A tryptophan stands out on the helical face of this target, an acyl dehydratase from Actinomycetes, with tyrosines, alanines and arginines nearby. The starting minibinder, 94 residues long, meets this surface with three strands and a helix.

Target sequence: MAEHVEVGDEFSSFPLIMTRERMRWYCDALETAASQSGEFIVAEPTIHTDDEYARQNGLPGIVADGMISTNYISSLLYRTFGVAYLAGGELRTKFIRPVVEDAILRARAVVTDAEAGAVALDVWVEDETGQKVTVGDARVPVQERKA

Starting binder sequence: DEFEKLEKKAKKIASEFNEELKKKGLDDLRALARIEKPGLNISFMIFMKNAKDSPIFIPLELDYDGDSPEKSISEIEKIPKEILEIIGSKFKFN

The tryptophan is the target's Trp25, and it faces the binder's first two strands. The third strand runs along the target helix bearing Asn71, Ser75 and Tyr78, which the binder's second helix also reaches.

All structures and outcomes here come from computer prediction, with nothing measured at the bench. Each design adds binder mutations to the reference, the best design up to that point, and is compared with it.

## Design 1: D53G/I79F

D53G/I79F is predicted to strengthen binding. Binder Ile79 touches only the target's Tyr78, whereas the larger phenylalanine also reaches target Leu86, plausibly covering more of this hydrophobic patch. Position 53 has no steady contact as either residue, though the two effects cannot be separated. Elsewhere, binder Phe57 gains contact with the target's Tyr26 and Leu30. Both mutations enter the reference.

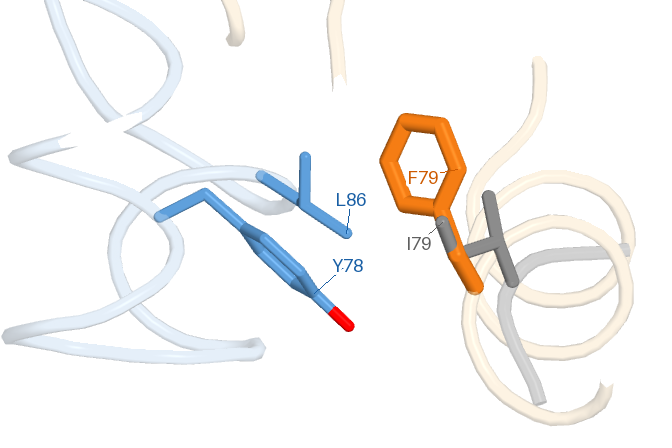
I79F beside target Tyr78 and Leu86, with the old side chain in gray, the new one in orange and target residues in blue. Here and below, any dashes link polar atoms that lie close in one sampled model; the text follows the consensus of the predictions, so the two can differ.

## Design 2: L32M/M45L

With L32M/M45L, binding is predicted to strengthen. Binder Met32 keeps the leucine's contacts with the target's Trp25, Ala29 and Thr32 but loses Ala33, while position 45 rests against Trp25 as before. The contacts do not explain the gain, although a better fit around the tryptophan ring is possible. This design becomes the reference.

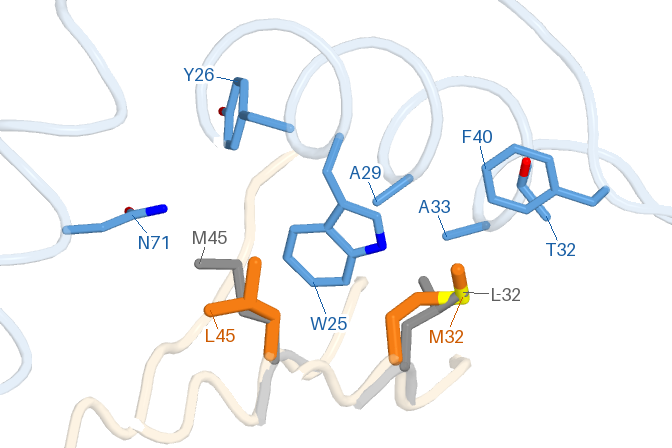
L32M and M45L among target residues including Trp25, Ala29 and Thr32.

## Design 3: R34K/E61D

R34K/E61D is predicted to weaken binding sharply. Binder Lys34 stays against target Trp25 and adds a salt bridge to target Glu21. Binder Asp61 retains the glutamate's contacts with the target's Tyr72 and Ser75, including a backbone hydrogen bond. The visible losses are on the first strand, where binder Arg30 lets go of the target's Thr32 and Ala33. A new salt bridge is no guarantee of improvement, and the reference stands.

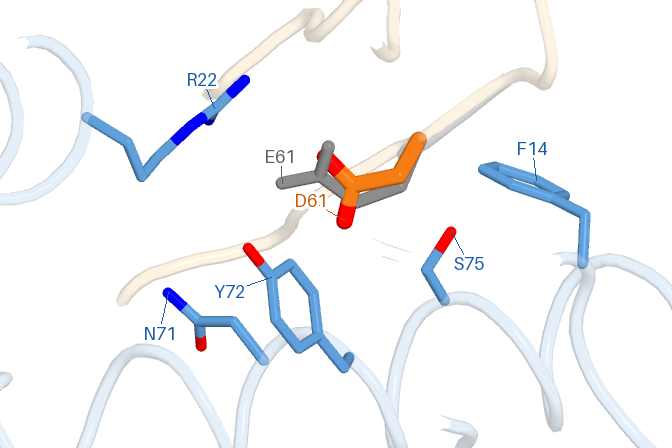
E61D near target Arg22, Tyr72 and Ser75.

## Design 4: R30G/E75T

A large weakening of binding is predicted for R30G/E75T. Binder Arg30 hydrogen-bonds to the target backbone at Thr32 and Ser35, and binder Glu75 forms a salt bridge with target Arg79. Neither glycine nor the short, neutral threonine holds a steady contact. Losing either polar anchor could account for the result, and both mutations are dropped.

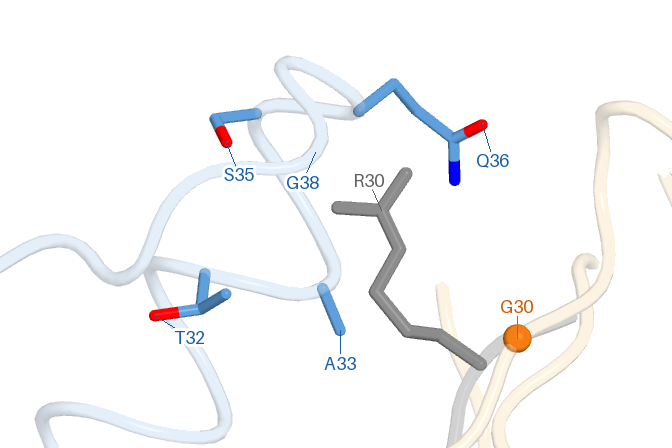
R30G opposite target Thr32, Ala33 and Ser35.

## Design 5: P59Q/E61D

P59Q/E61D is predicted to leave binding far weaker. Binder Pro59 nestles against the target's Asn71, Ser74 and Ser75. Glutamine still lies against Asn71 and gains a backbone hydrogen bond to Ser75, but loses the snug fit against the serines. Binder Asp61 gives up its Ser75 contacts while pairing with target Arg22. The third strand seems less well seated, and the reference is kept.

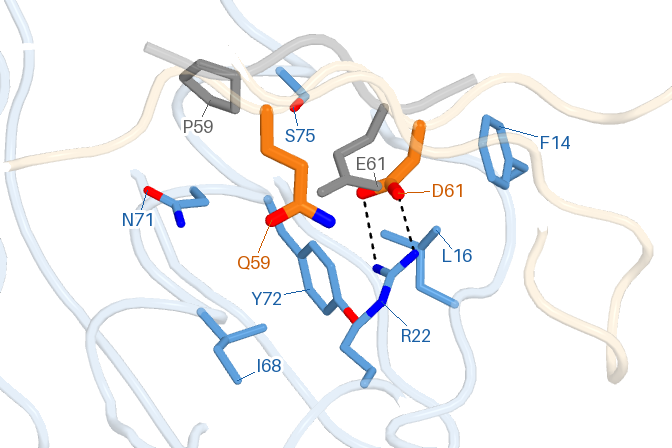
E61D and P59Q facing target Arg22, Asn71, Tyr72 and Ser75.

## Design 6: P59E/F79Y

For P59E/F79Y, the prediction is much weaker binding. The complex cannot be modelled with confidence, so the new contacts are unknown. Glutamate would bring a charge to the proline's site beside the target's Asn71 and Ser74, and tyrosine would add a hydroxyl near target Tyr78 and Leu86. Either might be costly to bury, and neither is retained.

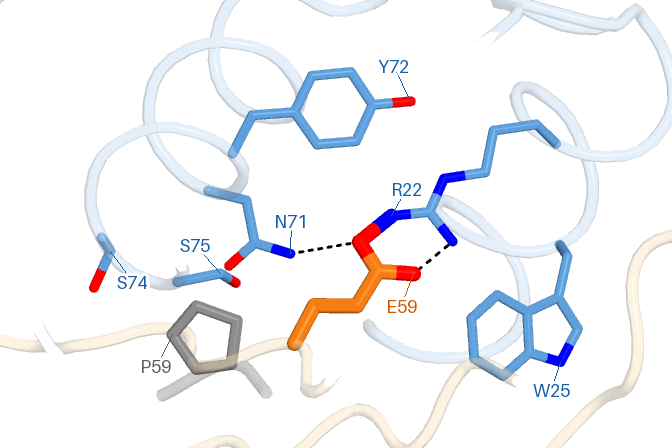
P59E with target Asn71, Ser74 and Ser75 nearby.

## Design 7: M32W/L60N

M32W/L60N is predicted to weaken binding greatly. Binder Trp32 still meets target Trp25 but trades the target's Ala29 and Thr32 for Ala33, suggesting that the rigid ring cannot lie where methionine does. Binder Leu60 spans target Tyr78 and Arg79, whereas the polar asparagine reaches only Tyr78. The reference is unchanged.

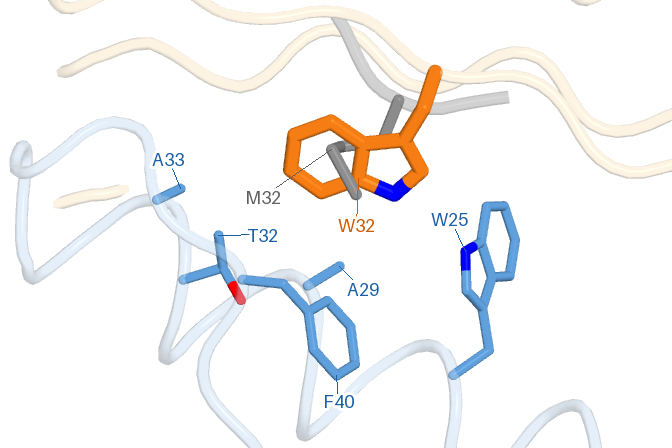
M32W beside target Trp25, Ala29, Thr32 and Ala33.

## Design 8: E16D/F47I/P59Q

Binding is predicted to weaken substantially with E16D/F47I/P59Q. Binder Phe47 covers the target's Leu30, Ala33 and Ala34, while the smaller isoleucine touches only Ala29 and Ala33. Binder Gln59 hydrogen-bonds to target Asn71 but leaves Ser74 and Ser75. Position 16 has no lasting contact either way, so lost packing at the other sites is the likelier cause. All three are discarded.

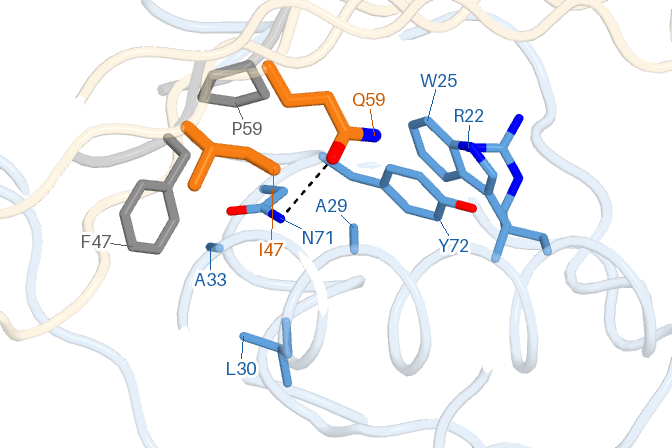
P59Q and F47I with target Ala29, Leu30, Ala33 and Asn71.

## Design 9: L45I/E82R

L45I/E82R brings a steep predicted weakening of binding. Binder Ile45 still touches target Trp25, and binder Arg82, despite its reversed charge, keeps the hydrogen bond to target Tyr78 and the contact with Val83. These contacts offer no explanation. However, binder Phe47 loses the target's Leu30 and Ala34, so a branched isoleucine on the same strand may disturb its placement. The reference stays.

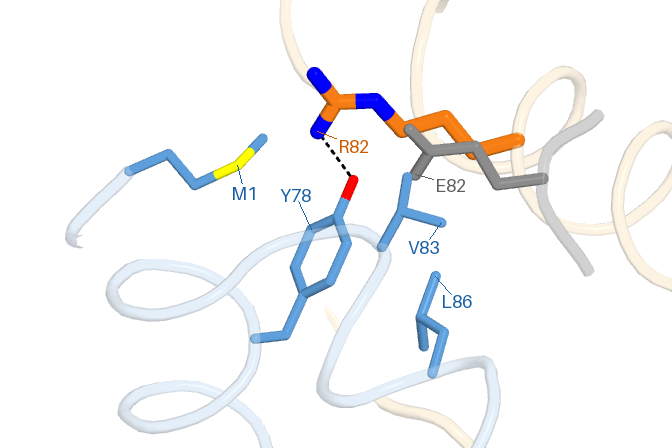
E82R near target Tyr78, Val83 and Leu86.

## Design 10: L45Q/P55I

The pair L45Q/P55I is predicted to make binding much weaker. Binder Pro55 only grazes target Leu30, while isoleucine settles against the target's Leu30, Ala33 and Ala34. Binder Gln45 remains beside target Trp25, but with a polar amide in place of a hydrocarbon, and binder Met32 loses target Ala29 and Thr32. The added packing apparently cannot offset the other changes, and the pair is set aside.

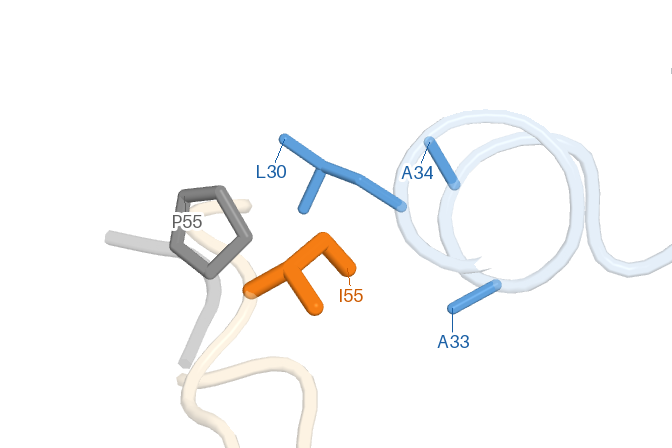
P55I against target Leu30, Ala33 and Ala34.

## Design 11: L45M/E75L

L45M/E75L is predicted to weaken binding. Binder position 45 returns to its starting methionine, still against target Trp25. Binder Leu75 merely brushes the target's Tyr78 and Arg79 and cannot form the glutamate's salt bridge. As in design 4, the loss of that charge pair is a plausible cause, though the reversion may contribute. Neither mutation is carried forward.

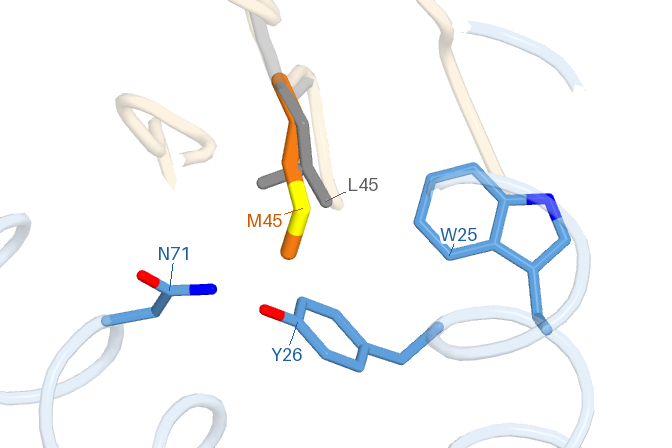
L45M near target Trp25, Tyr26 and Asn71.

## Design 12: N41F/P59V

With N41F/P59V, predicted binding weakens sharply. Binder Phe41 extends the asparagine's contact with target Phe14 to Leu16 and Arg22. Binder Val59 keeps target Asn71 and makes a backbone hydrogen bond to Ser75, but no longer lies against the serines, and binder Leu60 and Leu62 lose target Arg79. If position 59 is responsible, a small nonpolar side chain is not enough, and proline's ring shape may matter. The reference holds.

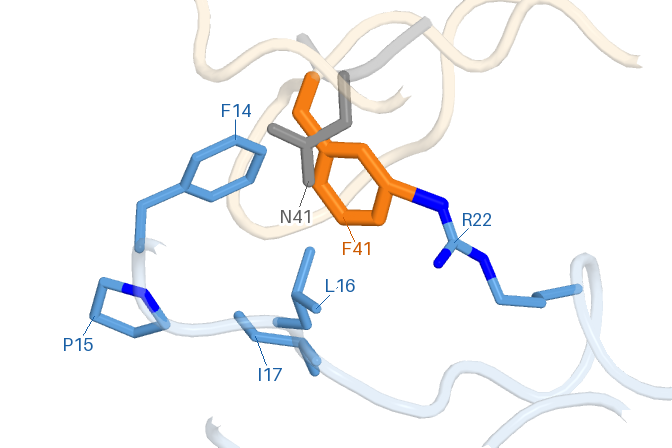
N41F beside target Phe14, Leu16 and Arg22.

## Design 13: N41A/F47I/P59Q

N41A/F47I/P59Q is predicted to weaken binding by a wide margin. Binder Ala41 is too short to do more than skim target Phe14 and its neighbors. Binder Ile47 and Gln59 behave as in design 8, giving up the target's Leu30, Ala34, Ser74 and Ser75. Binder Phe57 also leaves target Ala29 and Ala33, suggesting that the loosening spreads across the sheet. None of the three is kept.

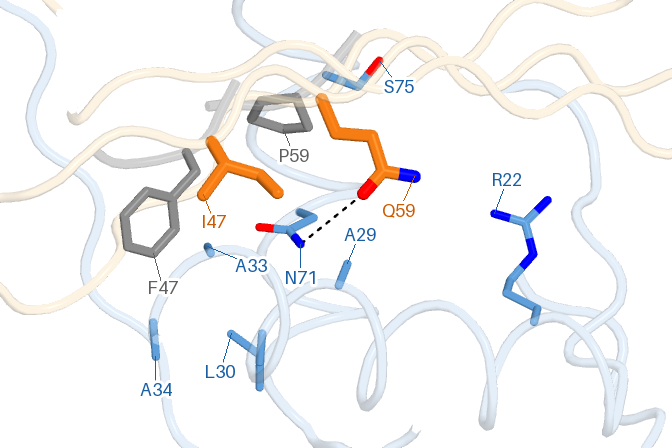
P59Q and F47I opposite target Leu30, Ala33, Asn71 and Ser75.

## Design 14: L62I/E82D/I86V

L62I/E82D/I86V is predicted to strengthen binding. Each new residue keeps its predecessor's partners: binder Ile62 touches target Arg79, binder Asp82 hydrogen-bonds to target Tyr78 and touches Val83, and binder Val86 meets target Leu86 and Ala87. Binder Phe79 actually loses target Leu86. Shorter side chains may let the binder's helix settle more comfortably, but the contacts do not reveal the cause. All three mutations join the reference.

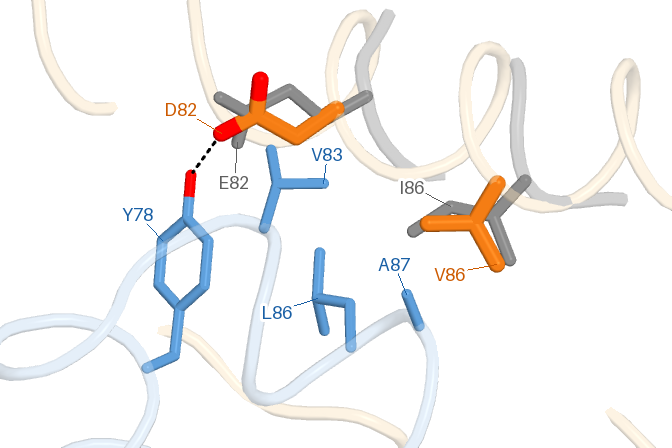
E82D and I86V facing target Tyr78, Val83, Leu86 and Ala87.

## Design 15: E61D/I62L

Far weaker binding is predicted for E61D/I62L. In this reference, binder Glu61 forms a salt bridge with target Arg22 and contacts Tyr72 and Ser75, and aspartate preserves all of this. Binder Leu62, the starting residue, still touches target Arg79. The local contacts leave the drop unexplained, but binder Arg30 and Phe47 lose target Ala33 and Leu30 respectively, perhaps because the shorter acid shifts the binder. The reference remains.

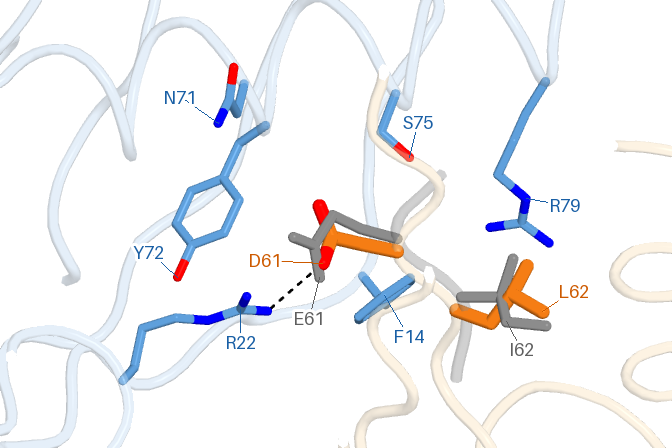
E61D and I62L near target Arg22, Tyr72, Ser75 and Arg79.

## Design 16: I56V/P59Q

I56V/P59Q is predicted to weaken binding severely. Binder position 56 makes no steady contact before or after, which points toward position 59 without proving it responsible. Binder Gln59 exchanges the proline's fit against target Ser74 and Ser75 for a hydrogen bond to Asn71, and binder Phe47 slips off target Leu30 and Ala34. Both mutations are dropped.

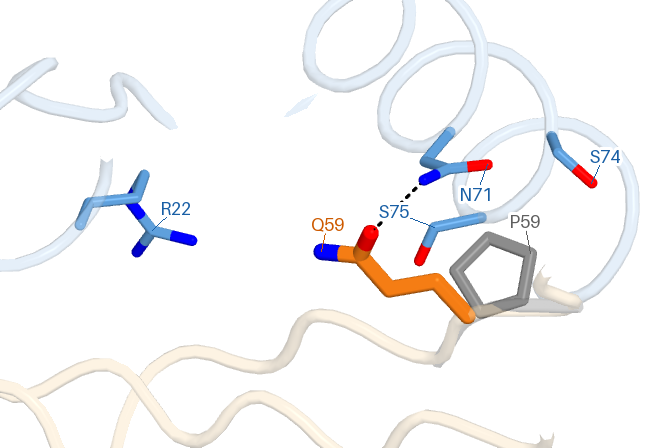
P59Q beside target Asn71, Ser74 and Ser75.

## Design 17: F47I/P59Q

For F47I/P59Q, binding is predicted to be much weaker. Binder Ile47 retains only target Ala33, and binder Gln59 only target Asn71. The outcome matches designs 8 and 13, so their third mutations are not needed for a large loss. Because F47I never appears without P59Q, its own cost is unknown. The reference is unchanged.

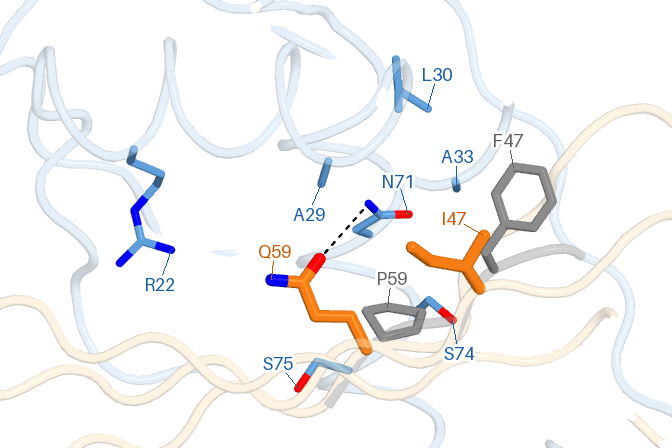
P59Q and F47I with target Leu30, Ala33, Asn71 and Ser74.

## Design 18: E19K/I56V/E61D

E19K/I56V/E61D is predicted to weaken binding greatly. Binder positions 19 and 56 have no stable target contacts, though they could affect the fold. Binder Asp61 keeps target Tyr72 and the backbone hydrogen bond to Ser75 but loses the salt bridge to Arg22. That bridge is present in other poorly performing Asp61 designs, so its loss cannot be the general explanation. These mutations are not retained.

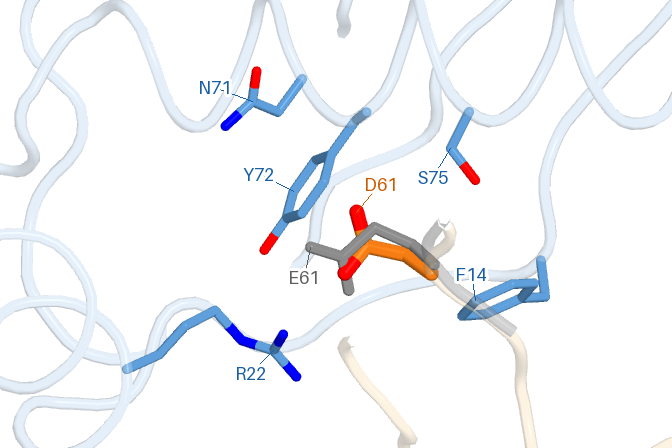
E61D among target Arg22, Tyr72 and Ser75.

## What the target wants

Design 14 is the best overall, combining L32M/M45L/D53G/L62I/I79F/E82D/I86V. Its interface is modelled with confidence, and it is predicted to bind far more strongly than the starting design.

Final binder sequence: DEFEKLEKKAKKIASEFNEELKKKGLDDLRAMARIEKPGLNISFLIFMKNAKGSPIFIPLEIDYDGDSPEKSISEIEKFPKDILEVIGSKFKFN

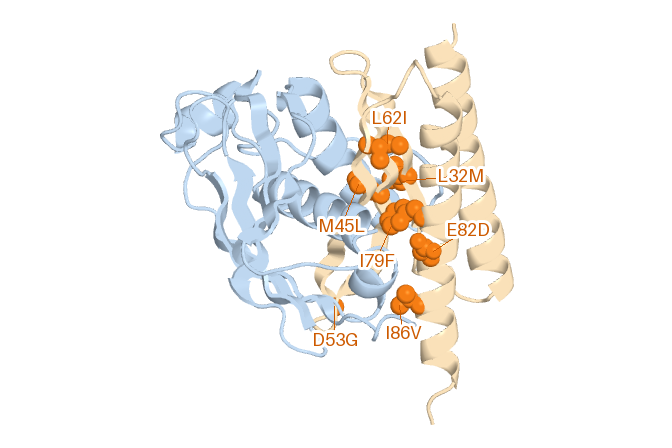
The final complex, with the target in pale blue, the binder in pale orange and side chains that differ from the start as orange spheres.

Since every design changes several residues, preferences at single positions are inferences. Along the target helix bearing Trp25, the predictions favor nonpolar cover: binder Met32 over Ala29 and Thr32, binder Leu45 against the tryptophan, and the rings of binder Phe47 and Phe57 over Leu30 and Ala33. Binder Arg30 secures the edge by hydrogen-bonding to the target backbone.

On the third strand, they favor binder Pro59 against the target's Asn71, Ser74 and Ser75, flanked by hydrophobic Leu60 and followed by Glu61 and Ile62. The target's Arg22 and Arg79 suit acidic partners, supplied by binder Glu36, Glu61, Asp63 and Glu75. On the binder's second helix, the favored set is Phe79 and Asp82 against target Tyr78, with the compact Val86 against target Leu86 and Ala87.

The clearest things to avoid are replacing binder Pro59 and shortening binder Glu61 to aspartate, since every design with either change is predicted to bind far more weakly. The predictions also disfavor designs that remove the charges at binder positions 30 or 75, place tryptophan at 32 or move away from leucine at 45. A new hydrogen bond or extra packing is unlikely to help if it unseats the contacts already in place.